Interviewer: The target is an Arf-GAP domain-containing protein from Bilateria, and the design is an 87-residue helical minibinder.

The target sequence is: MNIQFIFTKLEHFLKIPGNSKCCDCRGSDPRWASINLGITLCIECSGVHRSLGVHYSKVRSLTLDAWESENIKVMMELGNEVVNKIYEANVPENCSMRPPT

The starting binder is: PSLMLMMMMLASMPPEDLVQYMKRYGIKSEDLVEHLKNVRKEMLKRLKELKESGASEEMIEIFEDRIDNVDDMMEAFRKAEDKLNNQ

Co-folded model of the target and the binder:
């Protein structure tokens, strides 16, 4: 695979709904991804994911790392919007999973 | 942080720290586990669709590993609840 093919895939990743901003903090210009979680990340949140370990999150650069086709397909299947909807869809009204404001 | 990251961070904590966090914020493991069951159900639905569409074994394994991680998080929360109830 050549560099031009990689850049084309990167452009398509960022157009997937939600991927133009970090999945976790919504910061602009994410240049990292978790290839098993199917999300894009800013550099700061990618560091947090690295501390969780590869069991939970496998971090790759959107620009510097080579990607296997299966990792590309995971990103195409998921994305920030899909993943956040999955986790946020069924938060019960009486559930206190988050600290009080 | 996103809800997903929050849950992974909590599940990866040492059990004693997780118990303290749950006490402090009045969080019950059954609420966390029930939420993760819904996440698991949605992931299984997507895995079934991938298998029916002829996805590669490697892609299927990635989704199966993700579901296993959800199960690991549920187990961590159940163990913390057991520890809390025995104190």
């Amino acid at each position: 695979m050549n560099i031009q093919f990689i850049f084309t895939k990167l452009e398509h990743f960022l157009k997937i709904p939600g991927n133009s901003k970090c999945c976790d903090c919504r910061g602009s210009d994410p240049r990292w991804a978790s290839i098993n979680l199917g999300i894009t990340l800013c550099i700061e949140c990618s560091g947090v994911h690295r501390s969780l370990g590869v069991h939970y999150s496998k971090v790759r650069s959107l620009t510097l790392d080579a990607w296997e086709s299966e990792n590309i397909k995971v990103m195409m299947e998921l994305g920030n919007e899909v993943v956040n909807k999955i986790y946020e869809a069924n938060v019960p009204e009486n559930c206190s999973m988050r600290p009080p404001t | 942080p996103s809800l997903m990251l929050m849950m992974m961070m909590l599940a990866s904590m040492p059990p004693e720290d997780l118990v303290q966090y749950m006490k402090r914020y009045g969080i019950k493991s059954e609420d966390l586990v029930e939420h993760l069951k819904n996440v698991r159900k949605e992931m299984l639905k997507r895995l079934k669709e991938l298998k029916e569409s002829g996805a590669s074994e490697e892609m299927i394994e990635i989704f199966e590993d993700r579901i296993d991680n959800v199960d690991d998080m549920m187990e961590a929360f159940r163990k913390a609840e057991d520890k809390l109830n025995n104190q």

Where do they meet?

Designer: On a mostly helical target surface that includes hydrophobic L37, L78, I86 and Y87, along with polar D24, H55 and E77. Every structure and outcome here is computed rather than measured.

Interviewer: I'll give mutations by binder position, each variant against the reference, our best design so far. Take M to R at position 4, in helix 1, where methionine rests against target L37, I39, V83 and Y87. Better or worse?

Designer: Far worse, by prediction. Arginine keeps Y87 and forms a salt bridge with target D24, but leaves the other three. The ion pair apparently cannot repay the lost hydrophobic packing.

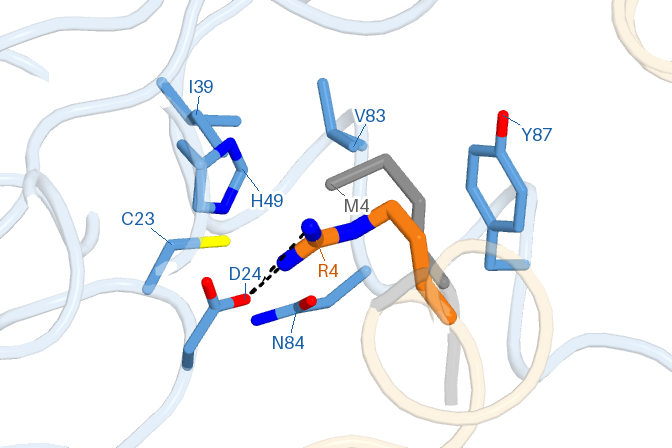
M to R at position 4, with the old side chain gray, the new one orange, and target residues including D24, I39 and Y87 blue. Each close-up shows one of several predicted models, with close polar atoms joined by dashes; only those that persist from model to model count as bonds in the text.

Interviewer: Summarise the effect of P to F at position 1, L to E at 5, S to H at 56 and F to M at 63. The proline grazes target D24, the leucine meets D24, V48 and H49, the serine hydrogen-bonds to E70, and the phenylalanine covers V74, E77 and L78.

Designer: Greatly reduced predicted binding. The binder cannot be placed reliably, so there are no new contacts to read. Glutamate beside target D24 is one suspect among four.

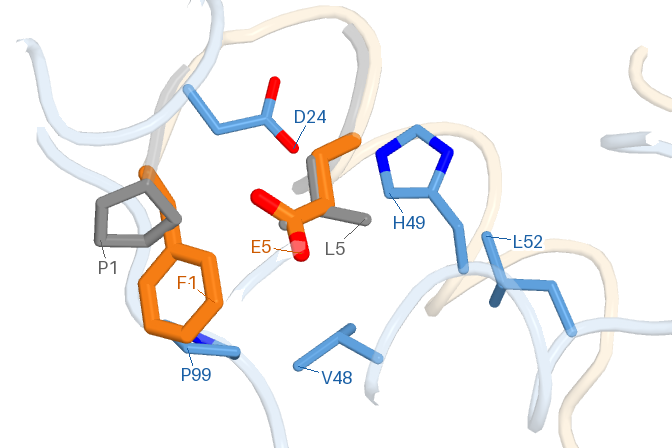
L to E at position 5 and P to F at position 1, with target D24, V48, H49 and P99.

Interviewer: Before I order E to D at position 58, does it hurt? This helix 4 glutamate touches target E70 and sits near E68.

Designer: No, it is predicted to be essentially neutral, and the reference stays. Aspartate still lies against target E70, so shortening the side chain probably leaves the charge repulsion unresolved.

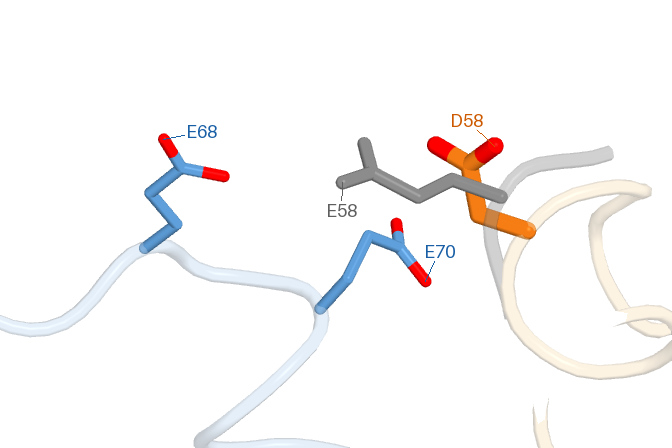
E to D at position 58, with target E68 and E70.

Interviewer: Is V to T at position 39 predicted to strengthen binding? The valine, in helix 3, sits against target I86 and Y87.

Designer: No, it is expected to weaken it. Threonine keeps both partners, so the contacts don't explain this. Its shape resembles valine's, but burying its hydroxyl may be costly.

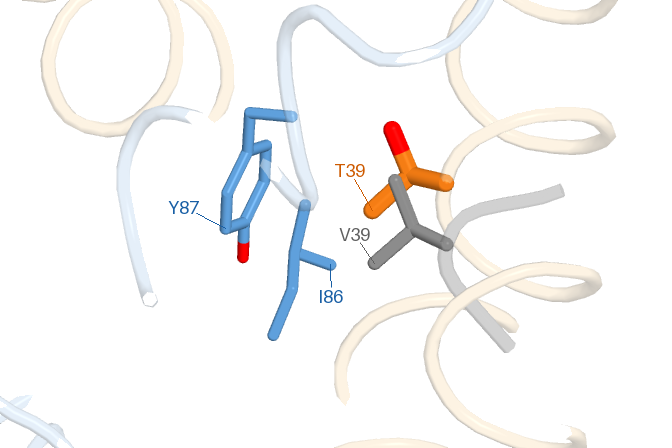
V to T at position 39, with target I86 and Y87.

Interviewer: Give me a verdict on M to F at position 4, N to S at 38, L to D at 50 and F to S at 63. Positions 4 and 63 hold their hydrophobic patches, while 38 touches target N90 and 50 touches target E77.

Designer: Decline, as modelled. The new phenylalanine misses target I39 and V83, the aspartate faces E77's like charge, and position 63 loses its hold. Binder S38 gains a hydrogen bond to target N90, seemingly too little compensation.

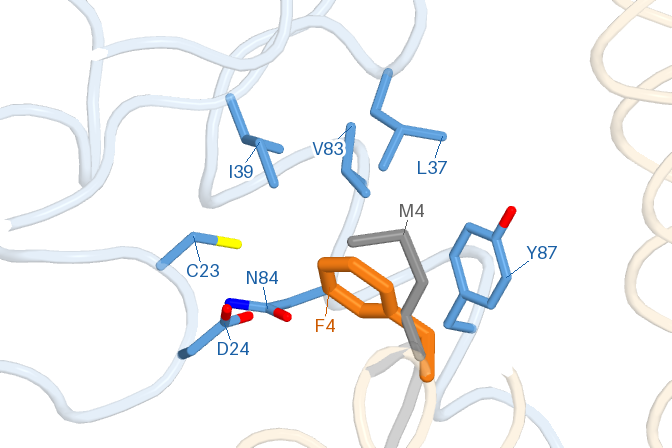
M to F at position 4, with target L37, I39, V83 and Y87.

Interviewer: Consider M to D at position 8, D to A at 31, and L to M at both 32 and 36. Position 8 contacts target L37, L52 and Y56, 31 brushes C95, 32 meets M97, and 36 has no steady partner. Better or worse?

Designer: Predicted binding is worse. The three helix 3 replacements touch target C95 or M97, but binder D8 keeps only target Y56. Putting a charge against that hydrophobic patch may outweigh the gains, though it isn't tested alone.

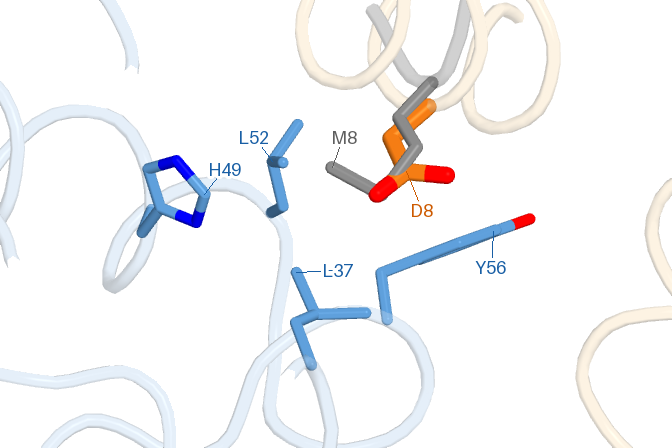
M to D at position 8, with target L37, L52 and Y56.

Interviewer: Sum up M to A at position 43, where the helix 3 methionine leans on target I86.

Designer: Reduced binding is predicted. Alanine scarcely reaches I86, and binder N69 loses its packing against target H55. A methyl group is probably too short to fill the space.

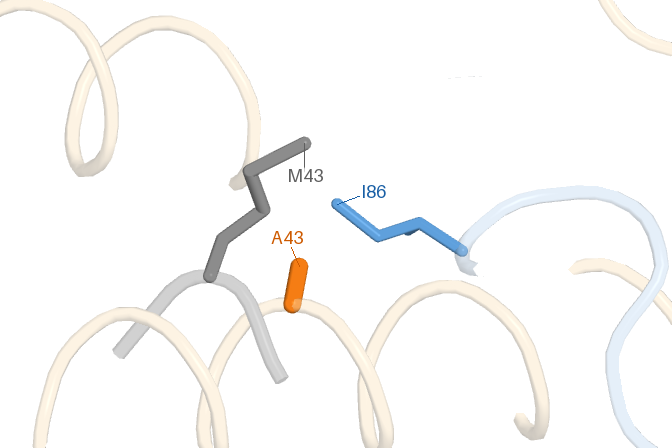
M to A at position 43, with target I86.

Interviewer: Would ordering F to M at position 63 alone cost me predicted binding? The helix 4 ring spans target V74, E77 and L78.

Designer: Yes, computed binding suffers. Methionine only skims target L78, suggesting that a flexible hydrophobic chain cannot replace the ring's broad face.

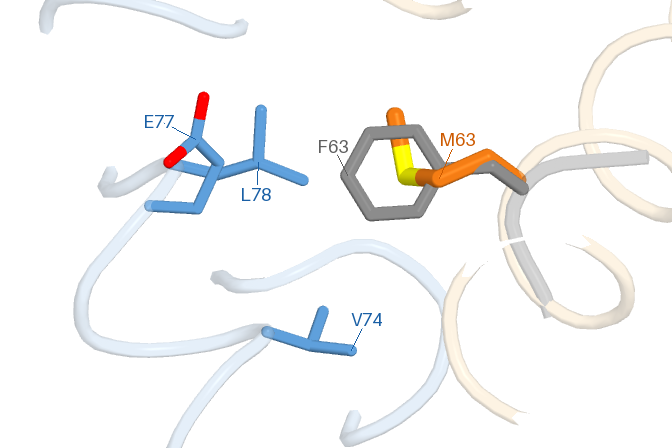
F to M at position 63, with target V74, E77 and L78.

Interviewer: Is H to N at position 35 likely to help? This helix 3 histidine hydrogen-bonds to the backbone of target Y87 and touches V91.

Designer: Yes, binding is predicted to strengthen, and this variant becomes the reference. Asparagine keeps the hydrogen bond and gives up V91, while binder L3 gains target Y87. The smaller polar group may let its neighbours settle closer.

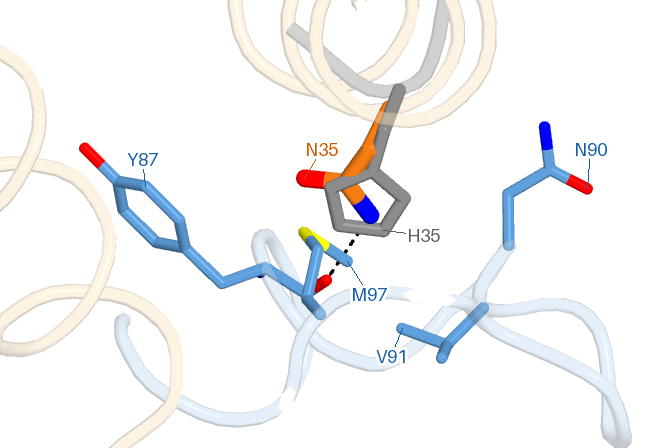
H to N at position 35, with target Y87, N90 and V91.

Interviewer: Briefly describe L to V at position 5, N to A at 38, E to D at 42 and E to K at 58. The leucine contacts target D24, V48 and H49, and the others touch N90, I86 and E70 respectively.

Designer: A steep predicted decline. Valine retains only target H49, alanine hardly reaches N90, and aspartate keeps I86. Lysine finds no steady partner despite the nearby acids. Lost packing at position 5 plausibly contributes.

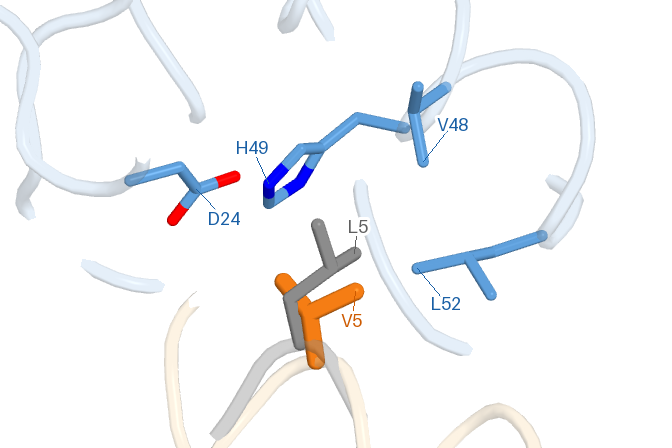
L to V at position 5, with target D24, V48 and H49.

Interviewer: In helix 4, take M to L at position 59 and N to T at 69. Methionine lies along target K73, V74 and E77, while asparagine hydrogen-bonds to target H55's backbone and side chain. Better or worse?

Designer: Better in the prediction, and both carry forward. Leucine keeps only target K73. Threonine retains the backbone bond and packs against target H55 and Y56, while binder A11 also gains Y56. Closer packing there may explain it, but neither mutation can claim the credit alone.

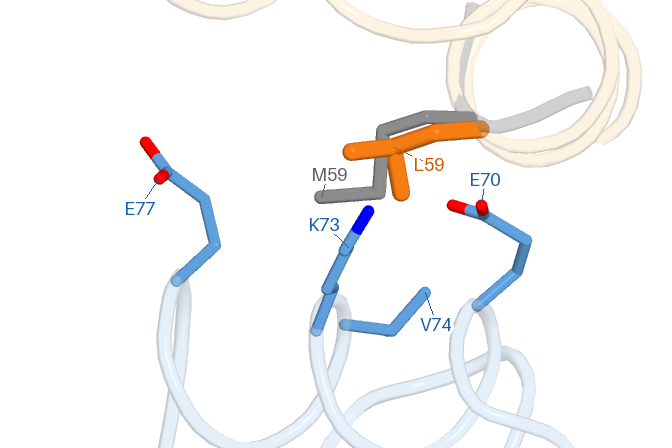
M to L at position 59, with target K73, V74 and E77.

Interviewer: Summarise P to M at position 1, M to L at 7, M to F at 43 and D to E at 82. Position 1 grazes target D24, 43 touches target I86, and the others have no stable contact.

Designer: Enhanced predicted binding, so all four join the reference. Binder M1 makes a backbone-to-backbone hydrogen bond with target D24 and touches P99. Leucine reaches target Y87, phenylalanine bridges target L78 and I86, and position 82 stays uninvolved. Wider hydrophobic coverage is a plausible shared cause.

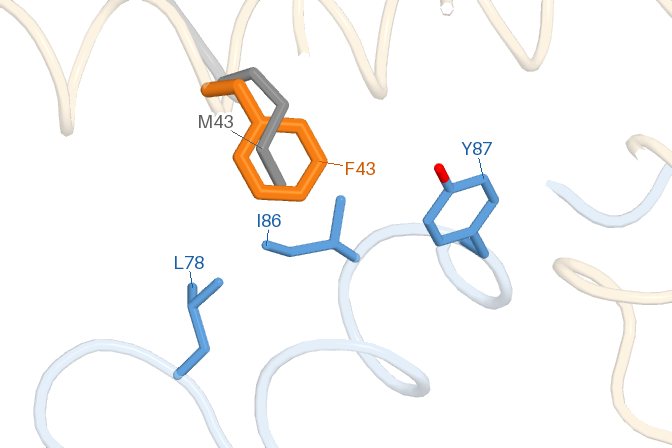
M to F at position 43, with target L78, I86 and Y87.

Interviewer: Suppose I order L to A at position 5, N to H at 35, L to D at 59 and T to N at 69. Position 5 meets target D24, V48 and H49, 35 bonds to the Y87 and N90 backbones, 59 touches K73, and 69 holds H55 and Y56. Does it hurt?

Designer: Yes, modelled binding suffers badly, and the binder shifts. Positions 5 and 69 make only glancing contacts, histidine loses the N90 bond, and aspartate lies against target E77. Lost packing and repulsion probably combine.

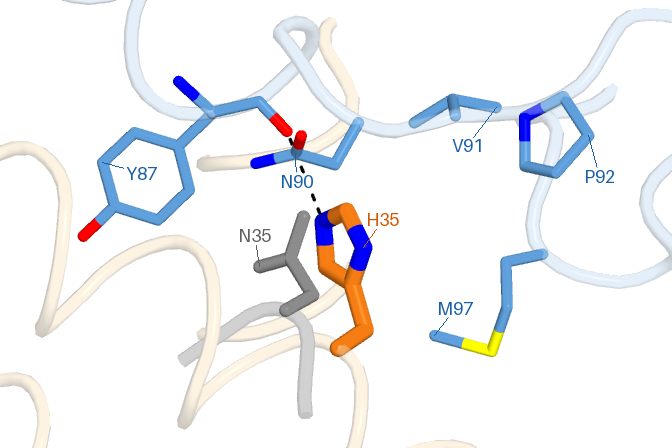
N to H at position 35, with target Y87, N90, V91 and M97.

Interviewer: Is binding predicted to strengthen with M to F at position 4, E to D at 34, E to G at 42 and R to H at 46? Methionine fills its usual patch, 34 brushes target N90, 42 rests on I86, and 46 lightly touches I86 and its surroundings.

Designer: No, it is expected to be far weaker. Phenylalanine keeps only target Y87, and positions 34 and 42 offer little, though histidine meets target I86. The binder shifts, losing its N-terminal hydrogen bonds to target D24. The ring may fit poorly, and glycine may loosen helix 3.

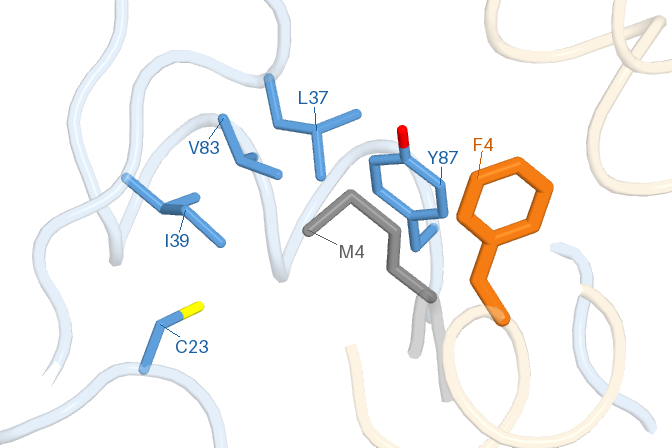
M to F at position 4, with target L37, I39, V83 and Y87.

Interviewer: A verdict on M to I at position 4 with G to N at 26? Methionine has its four partners, and the loop glycine's backbone hydrogen-bonds to target N94.

Designer: Decline, by prediction. Isoleucine holds target L37 and Y87 but misses I39 and V83, and the N94 bond disappears. Either the shorter, branched side chain or the altered loop could be responsible.

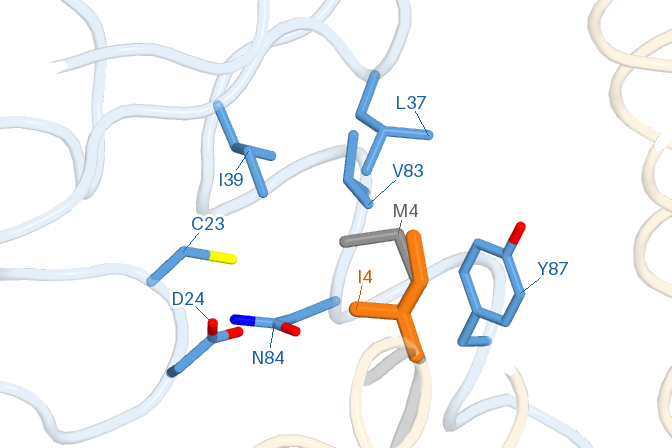
M to I at position 4, with target L37, I39, V83 and Y87.

Interviewer: Is D to E at position 72 better or worse? That helix 4 aspartate hydrogen-bonds to target H55.

Designer: Neither. Predicted binding looks about equal, so the reference stands. Glutamate keeps the bond, though binder T69 loses its hold on H55. Either acid seems able to serve.

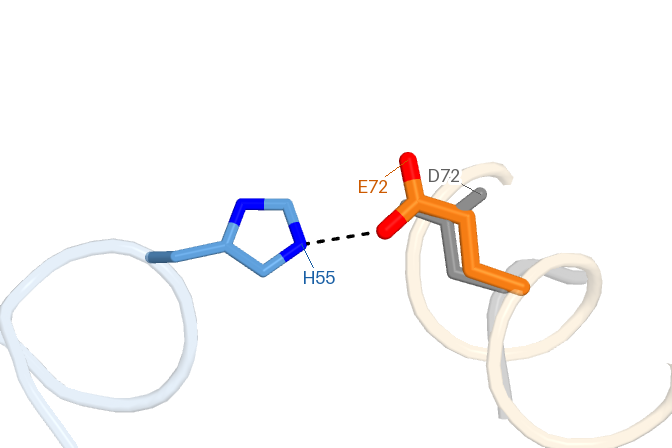
D to E at position 72, with target H55.

Interviewer: Summarise M to V at position 4, L to M at 7, D to V at 31 and F to V at 63. Position 4 occupies its patch, 7 touches target Y87, 31 meets P92 near E93, and 63 covers E77 and L78.

Designer: Sharply reduced binding, as computed. Position 4 keeps only target Y87, 7 just grazes it, and 63 disengages. Binder V31 keeps target P92 without the charge conflict, but the lost packing probably dominates.

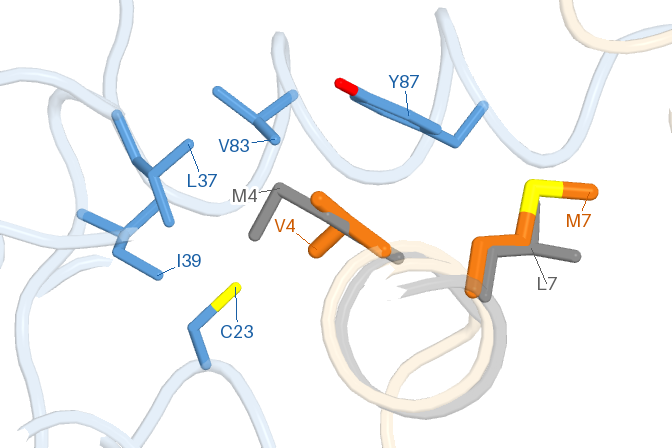
M to V at position 4 and L to M at position 7, with target L37, I39, V83 and Y87.

Interviewer: Which design comes out best?

Designer: The current reference, with binder M1, L7, N35, F43, L59, T69 and E82. It is predicted to bind far better than the start, with a confidently modelled interface.

Its sequence is: MSLMLMLMMLASMPPEDLVQYMKRYGIKSEDLVENLKNVRKEFLKRLKELKESGASEELIEIFEDRIDTVDDMMEAFRKAEEKLNNQ

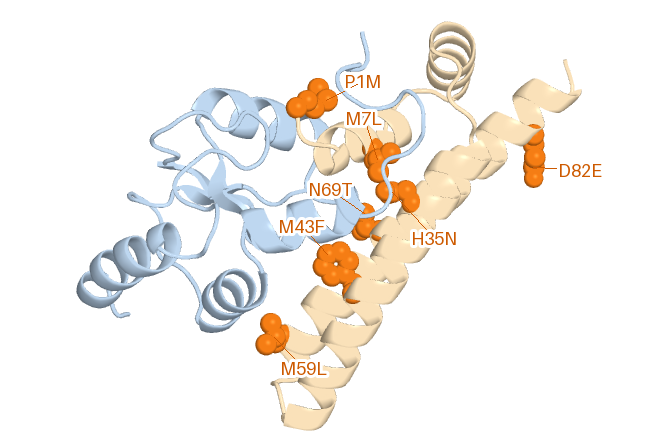
The whole final complex, with the target pale blue, the binder pale orange and side chains that differ from the start as orange spheres.

Interviewer: So what does this target want from a binder?

Designer: The predictions favor hydrophobic side chains with the right reach and shape. Keep methionine at position 4 for target L37, I39, V83 and Y87, since no replacement tried reaches all four. Keep phenylalanine at 63 over target L78, and valine at 39 and a large hydrophobe at 43 against target I86. Binder L5 and M8 also look important, though that evidence comes from combined mutations.

Around that core, they favor compact hydrogen-bonding groups: asparagine at 35 for the target's Y87 backbone and, less certainly, threonine at 69 for target H55. Either acid is tolerated at 58 and 72. They argue against putting charged or polar groups on the hydrophobic patches, adding acids beside target D24 or E77, and shortening the side chains that anchor the interface.